# Minibinder recognition of a RimI-like enzyme from Aquimarina

The target is the ribosomal protein S18 acetylase RimI-like enzyme from Aquimarina.

Target sequence: MRKEIIVEANVNDAEEITSLTKISKAFWGYDDEQIKKWEKDLTITKEYIIKNEVYKMTSDDIIKGYYSYIEKEGSVVELDNIFLHPSSIGKGYGSVLMNDFLKKIQESNFEKVRLYAEPKAEKFYIKFGFKTVGKIESSIPNRFLPVMELAIK

Starting binder sequence: QVEEIVAVLLSDDEQEVRLPLADGSTLELVLSPDSDEIPPPFRDLWDAFAAVFYHDPDADPDDPPEAVDARRRRIARRFARFLLAQAASL

The predicted pose of the binder on its target:
Amino acid sequence: MRKEIIVEANVNDAEEITSLTKISKAFWGYDDEQIKKWEKDLTITKEYIIKNEVYKMTSDDIIKGYYSYIEKEGSVVELDNIFLHPSSIGKGYGSVLMNDFLKKIQESNFEKVRLYAEPKAEKFYIKFGFKTVGKIESSIPNRFLPVMELAIK
Amino acid sequence: QVEEIVAVLLSDDEQEVRLPLADGSTLELVLSPDSDEIPPPFRDLWDAFAAVFYHDPDADPDDPPEAVDARRRRIARRFARFLLAQAASL
């Protein structure tokens, strides 16, 4: 029986995680030209993994999803990335990743989580208690990302 | 031990750390900003660490000393964990 586990990513995971990010973006409808324009933004470098918190979900040593977060000022943490391989979508694994992240944050001194949501994913975050507090223009003109926050007790 | 490696990295002094390898041997490694003799198995990890520890492009010169110290300790501790884990797999 296969069992998914979530563990800290290592710097050698950088290329696989980057590939998963691009594959996920392509699945959600962004074409190859747009993904190429985002190359730098979609690349998870070894430096990023050393500097920030990155956690991978694996099954049989294959990365099926990951999340990452960045500590910000004022006891705020930014959920910077959360992605699933398309083959893992619709199986509850997004909630597994989110619950793991929230458990880590609830065991910390952070008071607030902030994120900039893919518009099609806003309902997913609302399910976890996030509230939309604003919007920000994306790199695509006239495309706006909800700014969402969750207060941590 | 992770904290011994962190102490070396924060001291700015040239010091050796001992890495137990999977074959039971011990590798002595000099960790310093000037070290260019990092063995190939650890080269990628060292390069990534050095790029953000010694020359962090996102550093804010107005950051208070406590924030700078906390960030350096987090980066150093993560590097030490990765270094020990990689050594144990060799």

All structures and binding effects described here are computed predictions, not experimental measurements.

## 1. Positions 81 and 82

The edits are R to E at position 81 and F to V at position 82. In the binder's third helix, R81 forms a salt bridge with target E8, while F82 lies against target E8, N10, V11, I49 and I50.

The predicted interaction is far weaker than the starting design's. No reliable pose emerges; charge repulsion and the missing ring could both contribute.

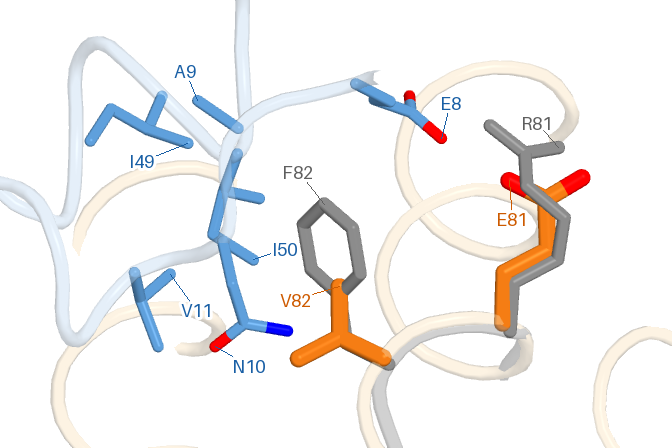
R81E and F82V on the earlier pose near target E8, V11, I49 and I50, with old side chains gray, new ones orange and target residues blue. These views use one predicted model apiece and draw its polar contacts as dashes; the text goes by what most predictions agree on, which may be fewer bonds.

## 2. Positions 74 and 81

This variant changes R to L at positions 74 and 81, where the arginines pair with target E71 and E8, respectively.

According to the prediction, the binder becomes far worse at holding the target. Its placement is uncertain, plausibly because leucine cannot complement either acid.

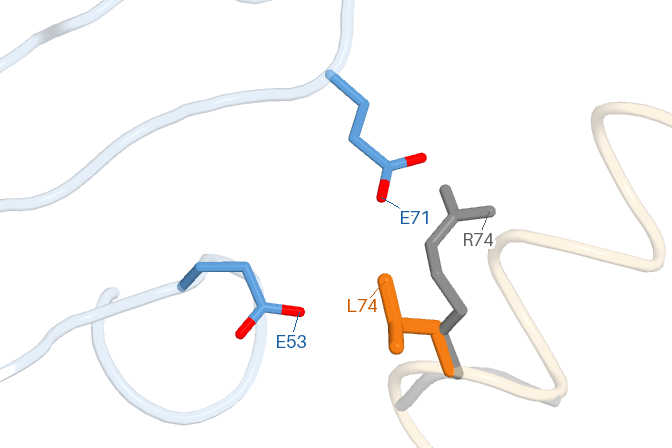
R74L with target E53 and E71.

## 3. Positions 45 and 56

The edits are L to H at position 45 and D to Y at position 56. L45, in the second helix, rests on target V11; loop residue D56 pairs with target K51.

The variant is predicted to engage the target less strongly than the starting design. It has no dependable pose, and either the added polarity beside V11 or the lost charge may be responsible.

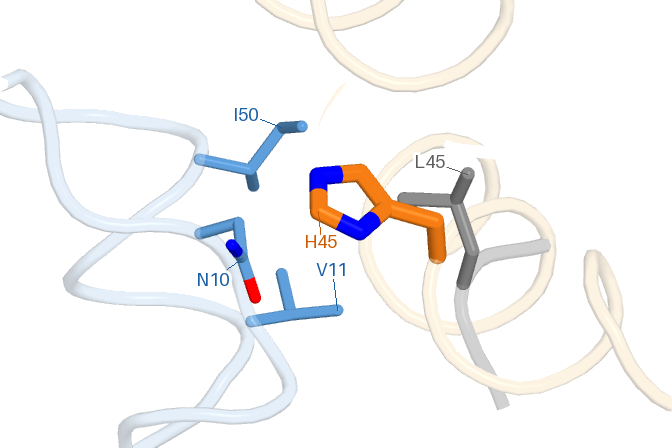
L45H with target N10, V11 and I50.

## 4. Positions 49 and 58

Here the edits are F to L at position 49 and D to Q at position 58. F49 grazes target I50, and D58 forms another loop salt bridge with target K51.

The modelled interaction is weaker. L49 still grazes I50 and binder F79 now meets it, but Q58 finds no steady partner. The lost charge pair is a plausible cause.

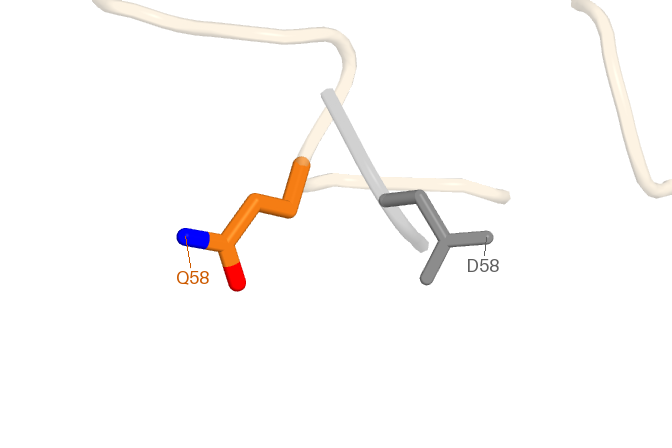
D58Q, with the old binder laid onto the new pose and no target residue near enough to draw.

## 5. Positions 45 and 75

This variant changes L to I at position 45 and I to M at position 75. The old residues touch target V11 and K51, respectively.

Predicted binding improves, and both edits are carried forward. I45 keeps V11, M75 reaches target I50 as well as K51, and binder F49 settles against I50. Fuller burial of I50 may explain the gain, though neither edit is tested alone.

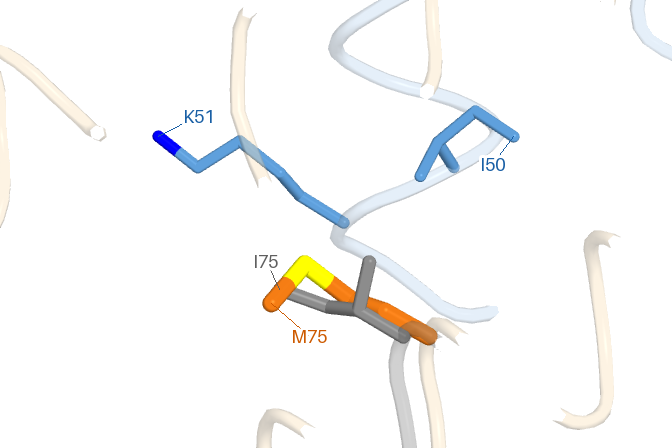
I75M with target I50 and K51.

## 6. Positions 48 and 56

The edits are A to Y at position 48 and D to W at position 56. A48 sits against target K46 and E47, and D56 pairs with target K51.

The binder is predicted to hold the target far less well than the best design so far. No credible pose is found. Crowding at 48 and the lost salt bridge are both possible reasons.

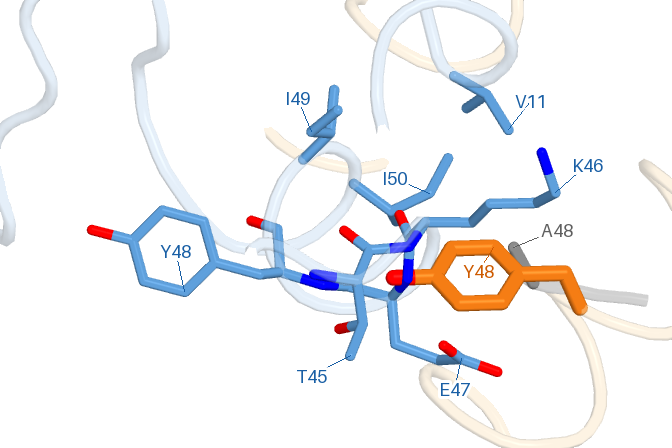
A48Y on the earlier pose, beside target V11 and residues T45 to I50.

## 7. Positions 51 and 82

This variant changes A to F at position 51 and F to L at position 82. Binder A51 skims target E47; F82 covers target E8 through V11, I49 and I50.

The variant is expected to engage the target less strongly. F51 rests on E47, but L82 keeps only N10, with a backbone hydrogen bond. Binder D44 gains polar contacts while A48 and V52 lose packing. Poorer coverage of the target's isoleucines may outweigh the gains.

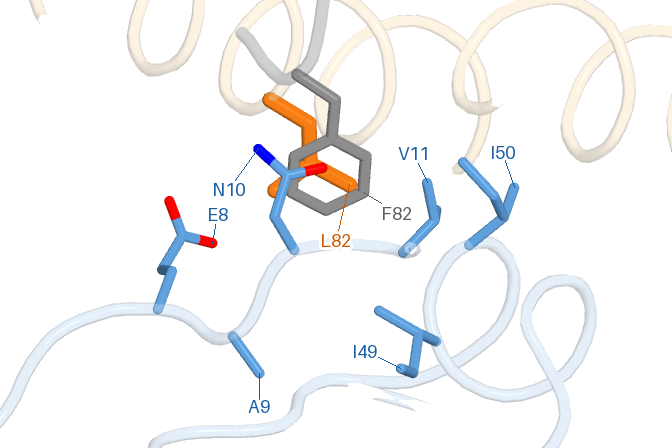
F82L with target E8 through V11, I49 and I50.

## 8. Positions 44 and 78

The edits are D to N at position 44 and R to E at position 78. D44 touches target K46. R78 hydrogen-bonds to the backbone of target I50 and K51, lies against I50 and N52, and pairs with E53.

The computed interaction is far weaker, with no trustworthy pose. Glutamate cannot donate those hydrogen bonds and would repel E53, although the edit at 44 may contribute.

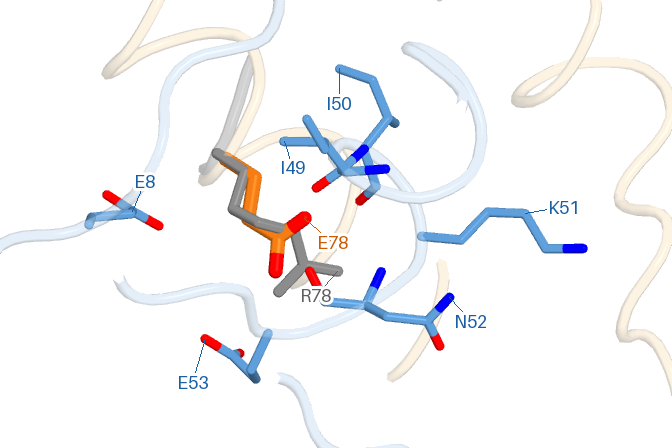
R78E on the earlier pose, near target E8 and I49 through E53.

## 9. Positions 5 and 82

Here the edits are I to T at position 5 and F to R at position 82. I5, in the first helix, has no lasting target contact; F82 spans the patch around target V11, I49 and I50.

Predicted binding is worse. T5 stays clear of the target. R82 pairs with target E8, bonds to the A9 backbone and touches N10, but leaves the hydrophobic residues. Binder V52 and R78 also lose packing on I50, so the polar gains may not repay the lost burial.

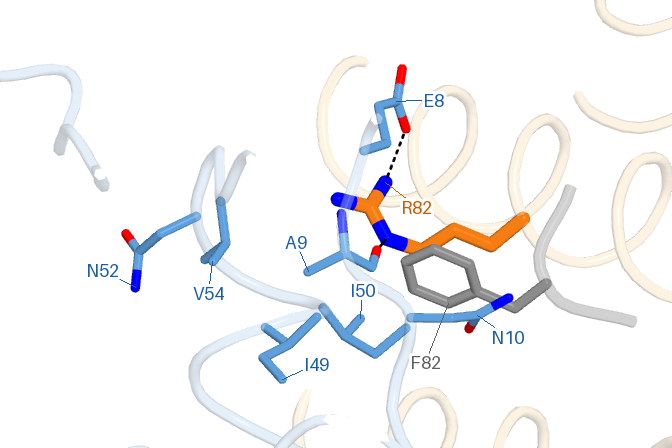
F82R with target E8, A9, N10, I49 and I50.

## 10. Position 44

The edit is D to E at position 44, which lies against target K46.

According to the prediction, the binder holds the target about as well as before, and D44 stays. E44 keeps the contact and adds a salt bridge with K46, which may be worth little if exposed to water.

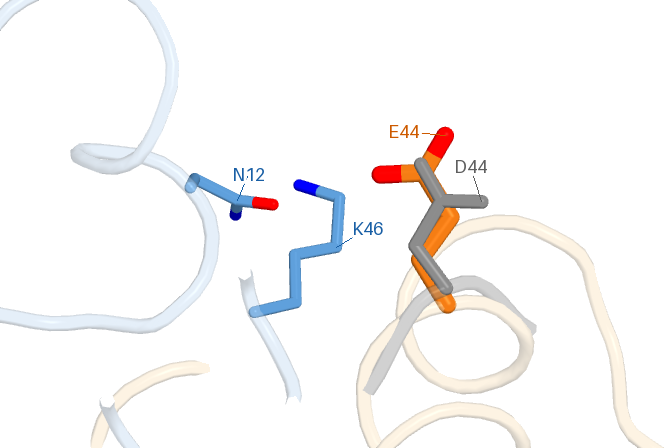
D44E with target N12 and K46.

## 11. Position 48

The edit is A to V at position 48, in the second helix against target K46 and E47.

The variant is predicted to engage the target less strongly. V48 keeps both contacts, but binder D44 comes away from K46 and F49 from target I50. The extra bulk probably holds the helix off the surface.

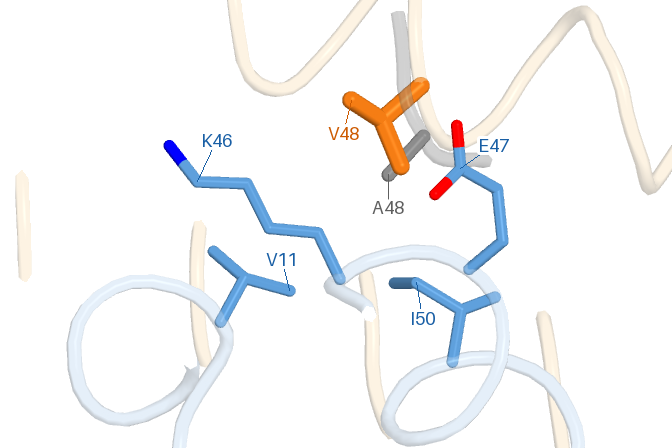
A48V with target V11, K46, E47 and I50.

## 12. Positions 49 and 81

The edits are F to W at position 49 and R to N at position 81. F49 rests on target I50, and R81 pairs with target E8.

The modelled interaction roughly matches that of the best design so far, and neither edit is kept. W49 retains I50 and binder F79 joins it, while N81 has no steady partner and binder D44, R74 and R78 lose some packing. Either the R81 salt bridge is dispensable or other changes offset its loss.

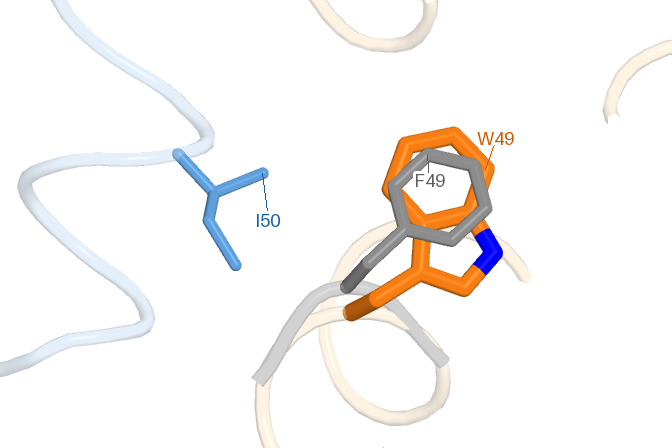
F49W with target I50.

## 13. Position 78

The edit is R to V at position 78, where arginine links the backbone of target I50 and K51 with the acid E53.

Predicted binding is far worse, and the binder has no convincing placement. This single edit shows the importance of R78, probably because it combines reach, positive charge and hydrogen-bond donors.

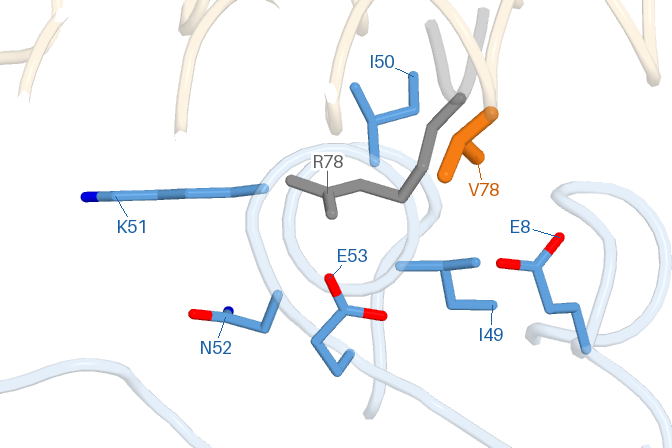
R78V with target E8 and I49 through E53.

## 14. Position 48

The edit is A to K at position 48, facing target K46 and E47.

The binder is predicted to hold the target less well. K48 touches both but forms no salt bridge with E47. Binder D44 trades packing for a salt bridge with K46, while V52 loses target I50 and R74 loses packing on target E71. As with valine, size seems the likely problem.

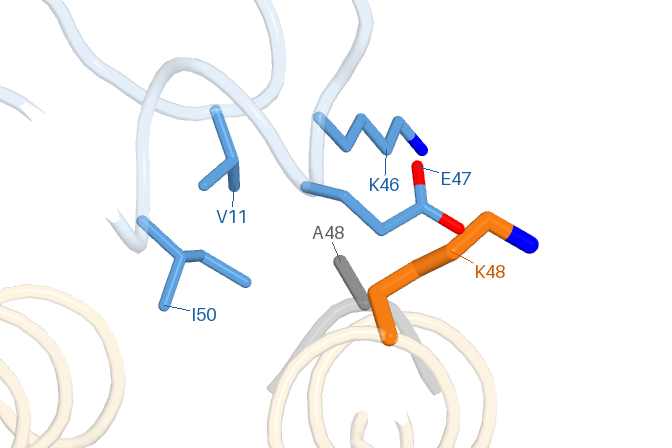
A48K with target V11, K46, E47 and I50.

## 15. Position 51

The edit is A to V at position 51, which only brushes target E47.

The variant is expected to engage the target far less strongly. V51 makes no steady contact and the pose shifts, separating binder V52 from target I50 and K51, and M75 from I50. Valine's branching may disturb the helix, but the contacts do not reveal the cause.

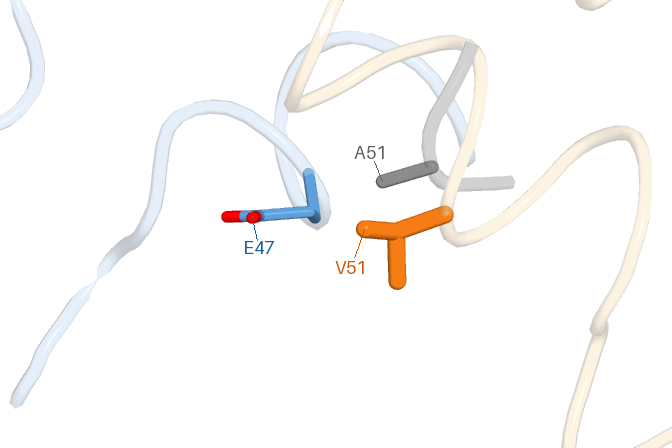
A51V with target E47.

## 16. Position 86

The edit is Q to T at position 86, where glutamine in the third helix hydrogen-bonds to target N12.

The predicted interaction is stronger, and T86 is carried forward. Threonine gives up that bond and lightly touches target N10, while binder D44 gains a salt bridge with target K46. These modest changes do not clearly explain the improvement.

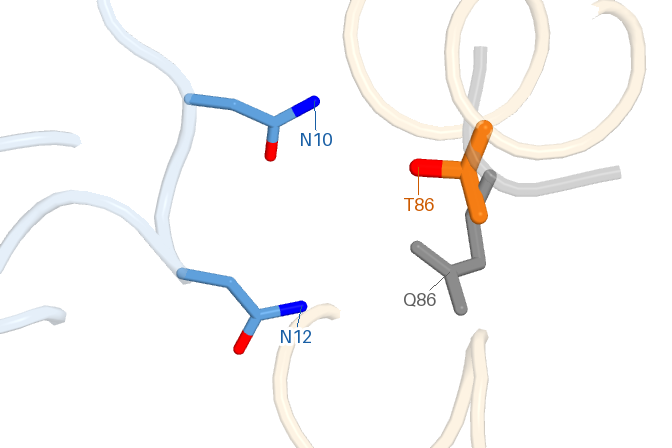
Q86T with target N10 and N12.

## 17. Positions 74 and 86

The edits are R to L at position 74 and T back to Q at position 86. R74 lies against target E71 and forms a salt bridge with it; T86 grazes target N10.

Predicted binding is worse than for the best design so far. L74 and Q86 only skim target E71 and N12, respectively, and binder D44 loses its salt bridge. Undoing the previous gain could account for this, so the cost of L74 remains uncertain.

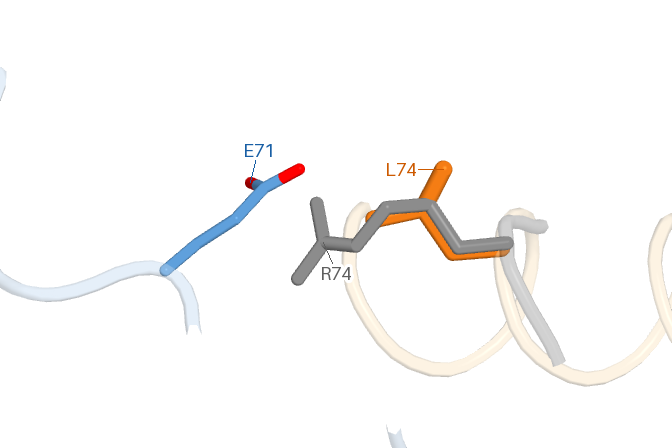
R74L with target E71.

## 18. Positions 67 and 82

The edits are A to V at position 67 and F to K at position 82. A67, in the third helix, has no steady target contact; F82 covers target E8, N10, V11, I49 and I50.

According to the prediction, the binder becomes better at holding the target, and both edits are kept. V67 brushes target E73. K82 pairs with E8 and bonds to the A9 backbone while still lying against N10, I49 and I50. Binder D44 gains a hydrogen bond to target N12 and R78 a salt bridge with target E71, though V52 leaves I50. Lysine may suit the site by adding charge while retaining the isoleucine contacts that L82 and R82 lose, but its effect cannot be separated from that of V67.

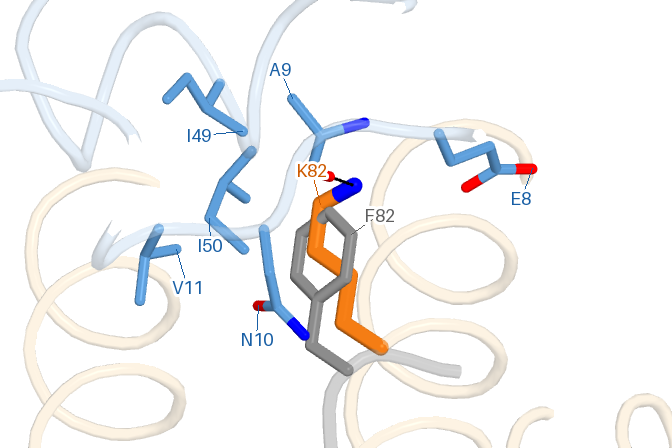
F82K with target E8 through V11, I49 and I50.

## What the target wants from a binder

Variant 18 is the best design overall, with a confidently modelled interface and far better predicted binding than the start. It carries I45, V67, M75, K82 and T86.

Final binder sequence: QVEEIVAVLLSDDEQEVRLPLADGSTLELVLSPDSDEIPPPFRDIWDAFAAVFYHDPDADPDDPPEVVDARRRRMARRFARKLLATAASL

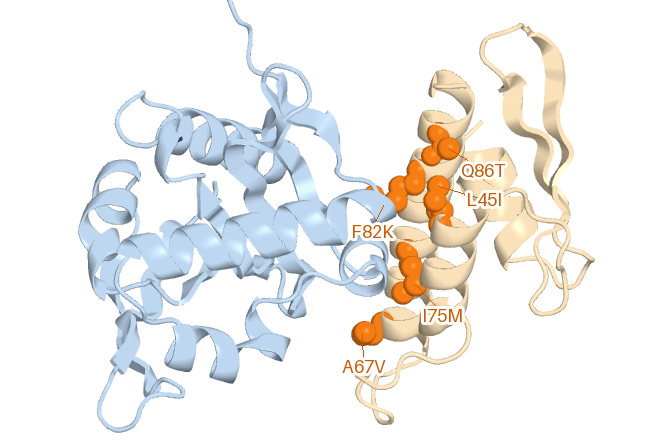
The final complex, with the target pale blue, the binder pale orange and side chains changed from the start as orange spheres.

The predictions favor hydrophobic cover for target V11 and I50, supplied by binder I45, F49 and M75, with V52 alongside on target E47 and K51. Position 82 appears to need a side chain that keeps contact with target I49 and I50, as phenylalanine and lysine do. At 86, threonine is preferred to glutamine and hydrogen-bonds to target N10 in the final model.

Around this patch, the predictions favor complementary charges. Binder R78 is the best-supported anchor, engaging the target's backbone, E53 and E71. R74 and R81 also meet target acids, though their individual value is less certain. Either acid serves at 44 beside target K46, and binder D56 and D58 pair with target K51; every variant replacing one of those two fares worse, always alongside another edit.

The changes to avoid are replacing R78, placing acids opposite the target's acids, uncovering target I50 and enlarging the binder's alanines at 48 and 51.